Researcher: The site on our target, a PAS domain-containing protein from Rhodospirillales, features a loop glutamate that both chains of the antibody Fv reach toward.

The target sequence is: MVMAALEGIPDEVCTEVSFFCDYWQRLKGEAFLPSCATLDPLDFFVYLSRVFIAEGRTVDDLRIRLAGTTYRELYGFEITAKRIAELIPFEKRQDLLSSYARCLEEKKPVYEVSTMTWRERGSEVTYERILLPFGSAEQGVERILGFAQFYDSDGRKLFS

The starting heavy (HC) and light (LC) variable domains are: VH: QVQLVQSGSELKKPGASVRISCKASGYTFTALPINWVRQAPGQGLEWMGWIKTNTGEPTYAQAFTGRFVFSLDTSVNTAYLQINSLEAGDTAVYYCARKVNPERKSLTYWGQGTLVTVSS VL: QSALTQPPSASGSPGQSVTISCTGTSSEIGDDNPVSWYQQHPGSAPKLIIYEDSRRRSGVPDRFSGSKSGNTASLTVSGLQAEDEADYYCSSYLGSNTFVFGGGTKLTVL

The two are predicted to dock like this:
């Protein structure tokens, strides 16, 4: 099934990001936002290790409700229940929090290519990430479904 | 919006050096490498190599090992191409370019190009 | 380090179709070598139009299509229009962040 291109999302995103964009678009249909009730992790079980779900209505309120095992590997600890803001290094806070702010305010998917530290290895990895807003016209965005694909410095996929 | 903005055209004499800049914006500069591509007048595109923006490690295509030097200044999100000991055959437009992400195998974003003219 | 082989030129009248070939060795164009196509108008940077052999970027008219069979990739431009007059380059990904371009094809619309 070919879905319409999403504004601000490149055509050339990886296959998995494309899957999540199509998933979100199907759940949204004609609605203002796809409802949180339609978000079911079984719909993307093969990708769960690289998924996270954040809950909150403002950037300061966003907390991890669910995080796949890849995030424990990268951070070196379980991130569930942590605030998004406390997981981002101080020097990156302005840039990375703005992506979450755009997702919340514009109520549209946000795509980003950036880096993070793989703590146990002391190395940087590159990721491409899609943030997908869920909620309603009345409440605005209440959850963000996140998926990221990770790469080493040679562009090889990590955590498949 | 991703942008790669290159420095202006250069007119140089043989034997001089030139440094071309490619300033990136709209993304995390260290997340993706910068590629360099040459196009001599009336000729095709030549891939020159790439530089890892997280480490500064360059890789050169065989024809470009020697007088061509890739470098970075991450404090200003800029990649550089330096050409030493310029020859008339170095007259060309030089482009910087990058992929959309590490998985795709195409050059999606391009700078506008920098013309270097080498003449006596 | 040779370029992929493209015809130096191609032409057609408005409304016709033209196919530009791009041929390499089995190590240059095979199953694991995604091919891309770039359009370049005079004075402008190359623009990616086709990636992953046959996928068209948004905003590229559907009269542009790409395919790959064996060691040859093809770009077909149907319903030729004057604005399609440009240089066209294929590229192949060789692995390890390495690319090779074709020699280029000047497409003339008669």
């Amino acid at each position: 099934m070919v879905m319409a291109a999403l504004e601000g999302i490149p055509d050339e995103v990886c296959t998995e990001v494309s899957f999540f964009c199509d998933y979100w678009q199907r759940l949204k249909g004609e609605a203002f936002l796809p409802s949180c009730a339609t978000l079911d992790p079984l719909d993307f079980f093969v990708y769960l290790s690289r998924v996270f779900i954040a809950e909150g209505r403002t950037v300061d309120d966003l907390r991890i409700r669910l995080a796949g095992t890849t995030y424990r590997e990268l951070y070196g600890f379980e991130i569930t229940a942590k605030r998004i803001a406390e997981l981002i290094p101080f020097e990156k806070r302005q840039d990375l929090l703005s992506s979450y702010a755009r997702c919340l305010e514009e109520k549209k998917p946000v795509y980003e290519v950036s880096t993070m530290t793989w703590r146990e290895r002391g190395s940087e990895v590159t990721y491409e990430r899609i943030l997908l807003p869920f909620g309603s016209a009345e409440q605005g965005v209440e959850r963000i479904l996140g998926f990221a694909q990770f790469y080493d410095s040679d562009g090889r996929k990590l955590f498949s | 919006q991703v942008q790669l903005v290159q420095s202006g055209s250069e007119l140089k004499k043989p034997g001089a050096s030139v440094r071309i800049s490619c300033k990136a914006s709209g993304y995390t500069f260290t997340a993706l490498p910068i590629n360099w591509v040459r196009q001599a007048p009336g000729q095709g595109l030549e891939w020159m190599g790439w530089i890892k923006t997280n480490t500064g490690e360059p890789t050169y295509a065989q024809a470009f090992t020697g007088r061509f030097v890739f470098s970075l200044d991450t404090s200003v999100n800029t990649a550089y191409l330096q050409i030493n000991s310029l020859e008339a055959g170095d007259t060309a437009v030089y482009y910087c370019a990058r992929k959309v992400n590490p998985e795709r195998k195409s050059l999606t974003y391009w700078g506008q190009g920098t013309l270097v003219t080498v003449s006596s | 380090q040779s370029a992929l082989t493209q015809p130096p030129s191609a032409s057609g009248s408005p409304g016709q179709s033209v196919t530009i070939s791009c041929t390499g060795t089995s190590s240059e164009i095979g199953d694991d070598n995604p091919v891309s196509w770039y359009q370049q108008h005079p004075g402008s940077a190359p623009k990616l139009i086709i990636y992953e052999d046959s996928r068209r970027r948004s905003g590229v008219p559907d009269r542009f299509s790409g395919s790959k069979s064996g060691n040859t990739a093809s770009l077909t431009v149907s319903g030729l229009q004057a604005e399609d007059e440009a240089d066209y380059y294929c590229s192949s990904y060789l692995g390890s962040n390495t690319f090779v371009f074709g020699g280029g094809t000047k497409l003339t619309v008669l």

Numbering is sequential along each chain. How is that glutamate held?

Modeller: It is target E12, met by HC CDR-H3 and by LC Y51 and R57. CDR-H1 lies against the target strand bearing V113 and S114, while HC K52 and E103 pair with target D154 and K157. All structures and binding effects here are computed predictions, not measurements. Each round is compared with the reference, the best design so far.

Researcher: We begin with P to R at HC position 33, a CDR-H1 proline with no steady target contact. Better, worse or a tie?

Modeller: A predicted tie, so the reference stays. The arginine hydrogen-bonds to the backbone of target S153, but HC P102 loses touch with target G155, and the two may offset each other.

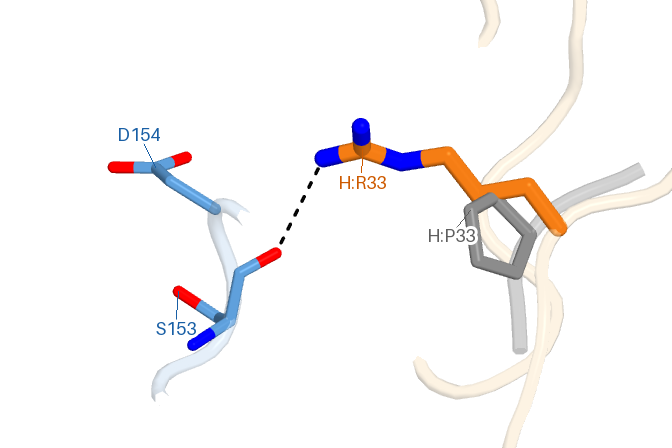
P to R at HC position 33 near target S153 and D154, with the old side chain gray, the new one orange and target residues blue. The close-ups each come from a single predicted structure, whose polar contacts are dashed; the discussion ignores those that don't recur across predictions.

Researcher: Next is A to L at HC position 31. The alanine rests against target V113 and S114, and its backbone hydrogen-bonds to T126. Stronger or weaker binding?

Modeller: Much weaker, by prediction, with no reliable placement of the binder. A methyl group this close to the strand probably cannot grow without pushing CDR-H1 away.

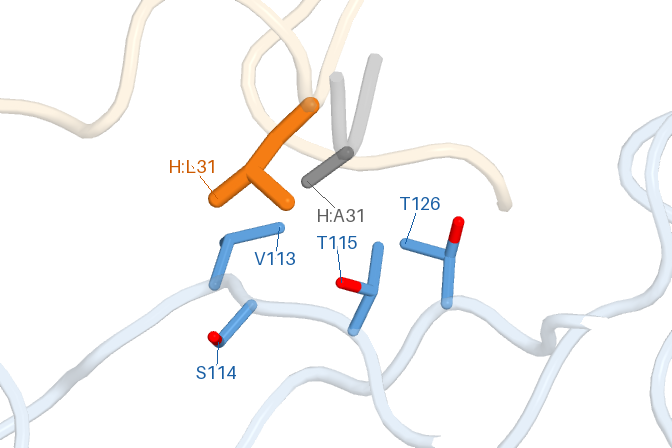
A to L at HC position 31, with target V113, S114, T115 and T126.

Researcher: In CDR-H3, take V to K at HC position 100 and P to Y at HC position 102. The valine contacts target P10 and E12, the proline T126, Y151 and G155. How do they rate?

Modeller: Very harmful, most likely; the modelled complex becomes uncertain. A long charged chain may not fit the valine's space, or tyrosine may disturb the loop. Either could be responsible.

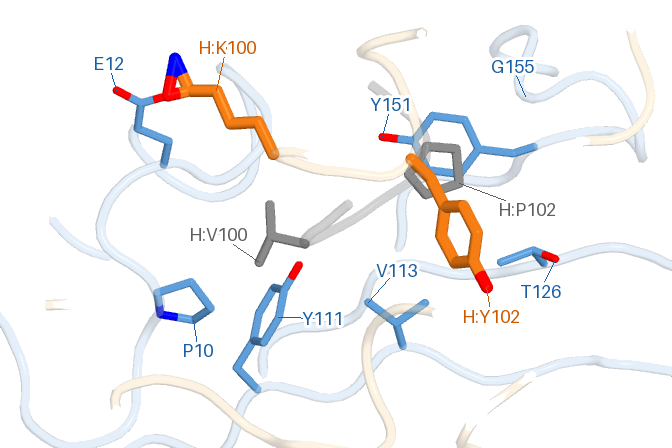
V to K at HC position 100 and P to Y at HC position 102, with target P10, E12, T126 and Y151.

Researcher: Does P to M alone at HC position 102, against those same three target residues, raise, lower or preserve binding?

Modeller: It lowers predicted binding. Methionine keeps T126 and Y151 but misses G155. Proline's compact ring restricts the backbone, and I suspect that helps shape the loop.

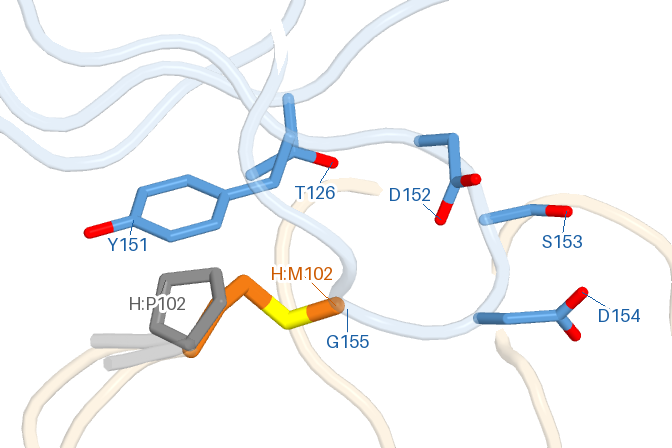
P to M at HC position 102, with target T126, Y151 and G155.

Researcher: Now N to W at HC position 101, with R to Y at LC position 55. The asparagine hydrogen-bonds to target Y111, E128 and the E12 backbone; the arginine has no lasting contact. Your verdict?

Modeller: Predicted far worse, and the binding arrangement is unclear. A bulky indole can hardly reproduce the small amide's bonds, which makes it the likelier cause, though neither substitution is isolated.

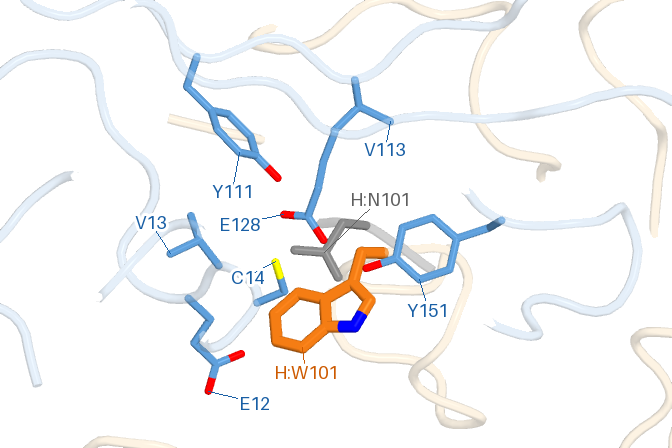
N to W at HC position 101, with target E12, Y111 and E128.

Researcher: Consider R to D at LC position 57 and N to A at LC position 97. The CDR-L2 arginine forms a salt bridge with target E12, and the CDR-L3 asparagine grazes D154. Stronger or weaker?

Modeller: Much weaker in the prediction. The aspartate sits near target D11 and E12, and the alanine makes no steady contact. HC S106 gains a bond to E12, but LC S58 loses one to D11. Repulsion among the acids is a plausible cause.

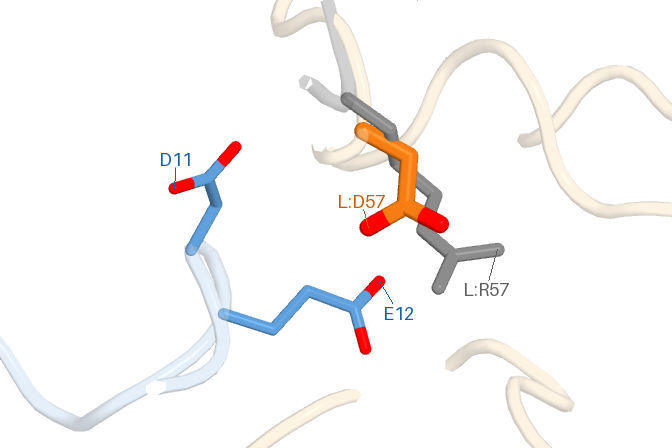
R to D at LC position 57, with target D11 and E12.

Researcher: How would you rate T to P at HC position 108, with Y to W at LC framework position 51? Both old residues lie against target E12; the threonine hydrogen-bonds to it, the tyrosine to the D11 backbone.

Modeller: Beneficial, most likely, and the pair enters the reference. Both hydrogen bonds go, but proline still touches E12, tryptophan covers D11 and E12, and HC R104 reaches target C14. A broader ring or a stiffer loop could outweigh the lost bonds.

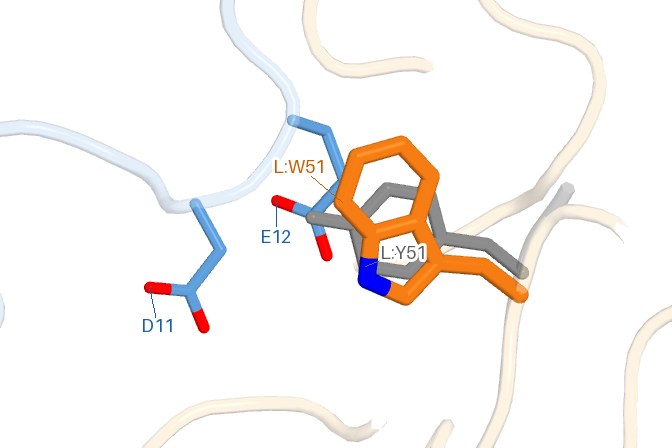
Y to W at LC position 51, with target D11 and E12.

Researcher: On this reference, P to R at HC position 33 returns, the proline still without a steady contact. What happens to binding?

Modeller: The prediction rises, so the arginine is carried forward. It makes the same bond to the target S153 backbone, this time with no contact lost elsewhere. A substitution's value apparently depends on its surroundings.

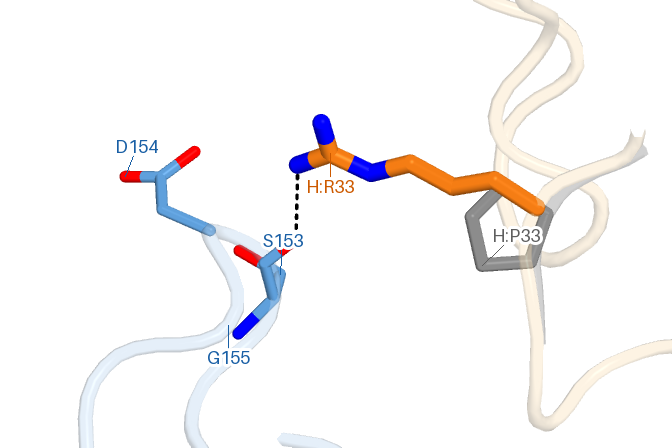
P to R at HC position 33, with target S153, D154 and G155.

Researcher: Next, T to S at HC position 28 and P to T at HC position 108. The threonine touches and hydrogen-bonds to target S114; the proline touches E12. Better, worse or tied?

Modeller: Worse, as modelled. Serine keeps the contact but not the bond. Threonine regains its E12 bond, while HC N101 loses target Y111 and HC R104 loses C14. Restoring one bond seems not to repay those losses.

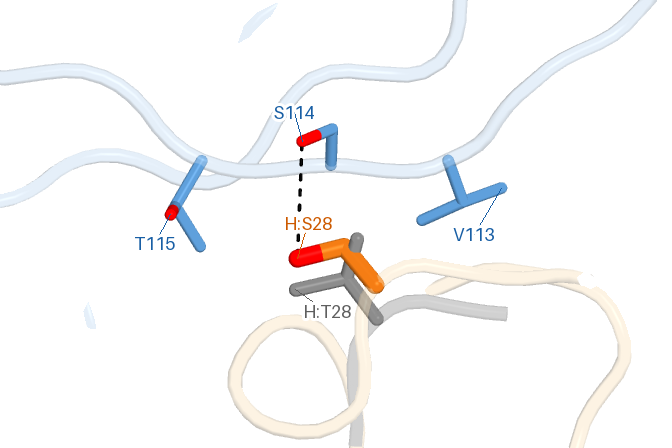
T to S at HC position 28, with target V113, S114 and T115.

Researcher: Take P to W at HC position 102, which contacts target T126, Y151 and G155, plus W to Y at LC position 51, which covers D11 and E12. Stronger or weaker?

Modeller: Predicted far weaker, with no trustworthy pose. Trouble at HC 102 would fit the methionine and tyrosine variants, but the smaller LC ring may contribute.

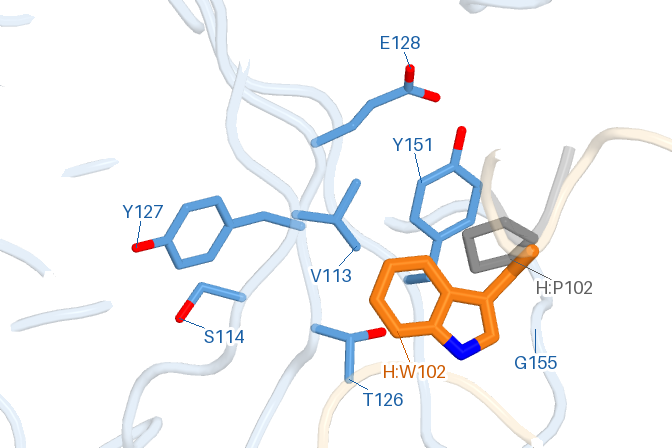
P to W at HC position 102, with target T126, Y151 and G155.

Researcher: Rate T to S at HC position 30 with R to K at HC position 104. The threonine brushes target T115. The arginine contacts E12 and C14 and hydrogen-bonds to the E12 and V13 backbone.

Modeller: Harmful, most likely. Serine still brushes T115, while lysine keeps only the E12 contact. It may retain the drawbacks of a long side chain without arginine's bonds.

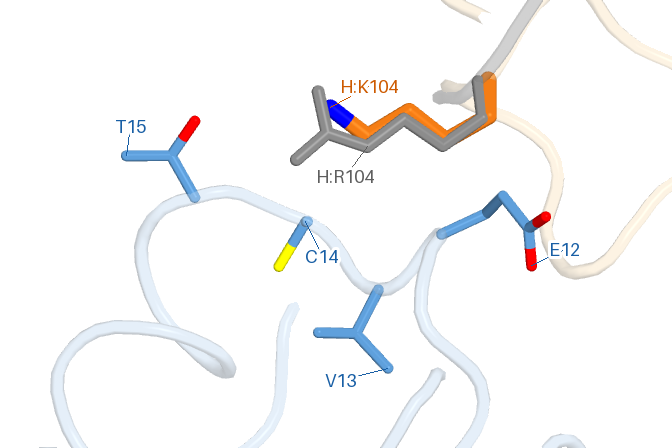
R to K at HC position 104, with target E12, V13 and C14.

Researcher: What about R to S at that same HC position 104, with F to W at LC position 99, a CDR-L3 residue lacking steady target contact? Is binding raised, lowered or preserved?

Modeller: Raised, by prediction, and both join the reference. Serine touches target E12, and HC S106 and the HC K105 backbone now hydrogen-bond to it. LC R57 and HC P108 let go of E12, and the C14 contacts disappear. A small residue may let CDR-H3 settle around the glutamate, although the tryptophan, still without steady contact, could help indirectly.

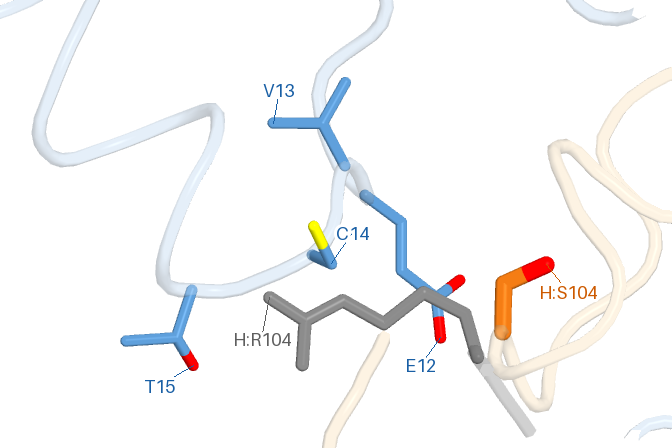
R to S at HC position 104, with target E12, V13 and C14.

Researcher: Now T to L at HC position 30 and R to H at HC position 33. The threonine skims target T115; the arginine by now only skims S153, D154 and G155. Which verdict?

Modeller: Worse in the model. Leucine skims T115 and histidine only S153, while HC A31 loses its backbone bond to target T126. One or both may shift CDR-H1.

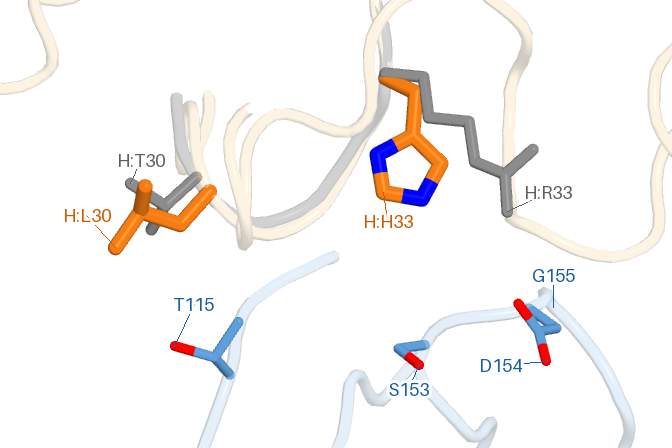
T to L at HC position 30 and R to H at HC position 33, with target T115, S153, D154 and G155.

Researcher: With K to R at HC position 105, whose backbone bonds to target E12, is binding stronger or weaker?

Modeller: Neither; predicted about equal, so lysine stays. HC positions 104 to 106 release E12, while HC P108 and the LC R57 salt bridge return to it. The two ways of holding the glutamate seem comparable.

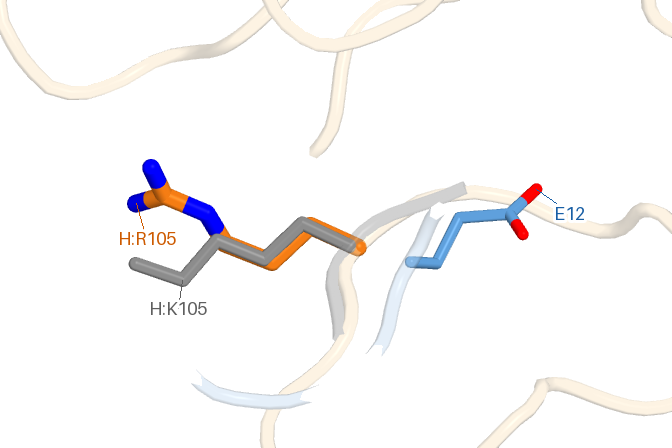
K to R at HC position 105, with target E12.

Researcher: Rate A to T at HC position 31 with R to K at LC position 57. The alanine meets target V113, S114 and, through its backbone, T126. The arginine now just grazes D11.

Modeller: Harmful, most likely. Lysine forms salt bridges with D11 and E12, but HC positions 104 to 106 lose E12, and HC E103 nears the like-charged target E16. Threonine touches all three of alanine's partners without the backbone bond. Crowding there would echo the leucine result, though the lysine may share the blame.

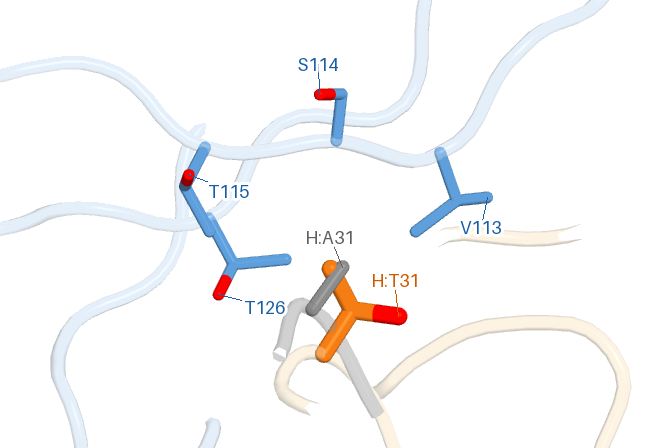
A to T at HC position 31, with target V113, S114 and T126.

Researcher: Take S to M at HC position 104, touching target E12, with W to Y at LC position 51, against D11 and E12. What does that do to binding?

Modeller: It lowers predicted binding sharply, leaving the pose unresolved. Methionine may crowd the rearranged loop, lacking the bonds arginine could offer, and tyrosine covers less surface. Their effects cannot be separated.

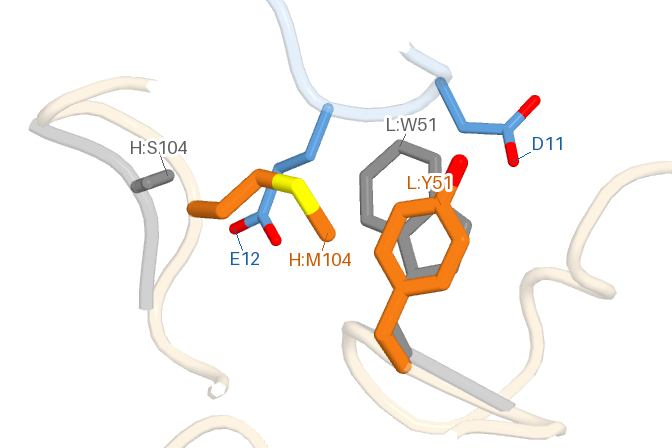
S to M at HC position 104 and W to Y at LC position 51, with target D11 and E12, the variant overlaid on the earlier design's pose.

Researcher: Which design is best overall?

Modeller: The one carrying R33, S104 and P108 in HC, and W51 and W99 in LC. It is predicted to bind far better than the start, with a confidently modelled interface.

Its sequences are: VH: QVQLVQSGSELKKPGASVRISCKASGYTFTALRINWVRQAPGQGLEWMGWIKTNTGEPTYAQAFTGRFVFSLDTSVNTAYLQINSLEAGDTAVYYCARKVNPESKSLPYWGQGTLVTVSS VL: QSALTQPPSASGSPGQSVTISCTGTSSEIGDDNPVSWYQQHPGSAPKLIIWEDSRRRSGVPDRFSGSKSGNTASLTVSGLQAEDEADYYCSSYLGSNTWVFGGGTKLTVL

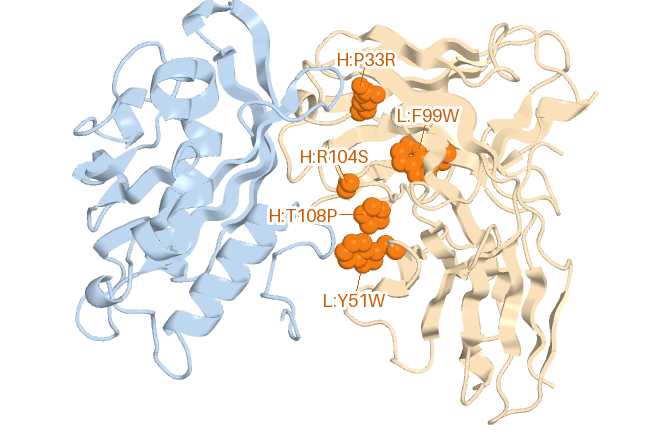
The final complex, with the target pale blue, the binder pale orange and side chains differing from the start as orange spheres.

Researcher: So what does this target want from a binder?

Modeller: The predictions favor surrounding target E12 with hydrogen-bond donors from HC N101, S106 and the K105 backbone, beside a small HC S104. A broad ring at LC 51 covers D11 and E12, and LC S58 bonds to D11. HC N101 also bridges to target Y111 and E128.

Along the strands, they favor compact residues: HC T28, A31, V100 and P102, with L32 against target V113. Around the edge, HC K52 and E103 complement target D154 and K157, and arginine at HC 33 helps in the right setting.

They disfavor bulk at HC 31 and 102 and, less certainly because those substitutions come paired, bulk at HC 100 and 101 or an acid at LC 57. Extra salt bridges or hydrogen bonds do not by themselves improve predicted binding.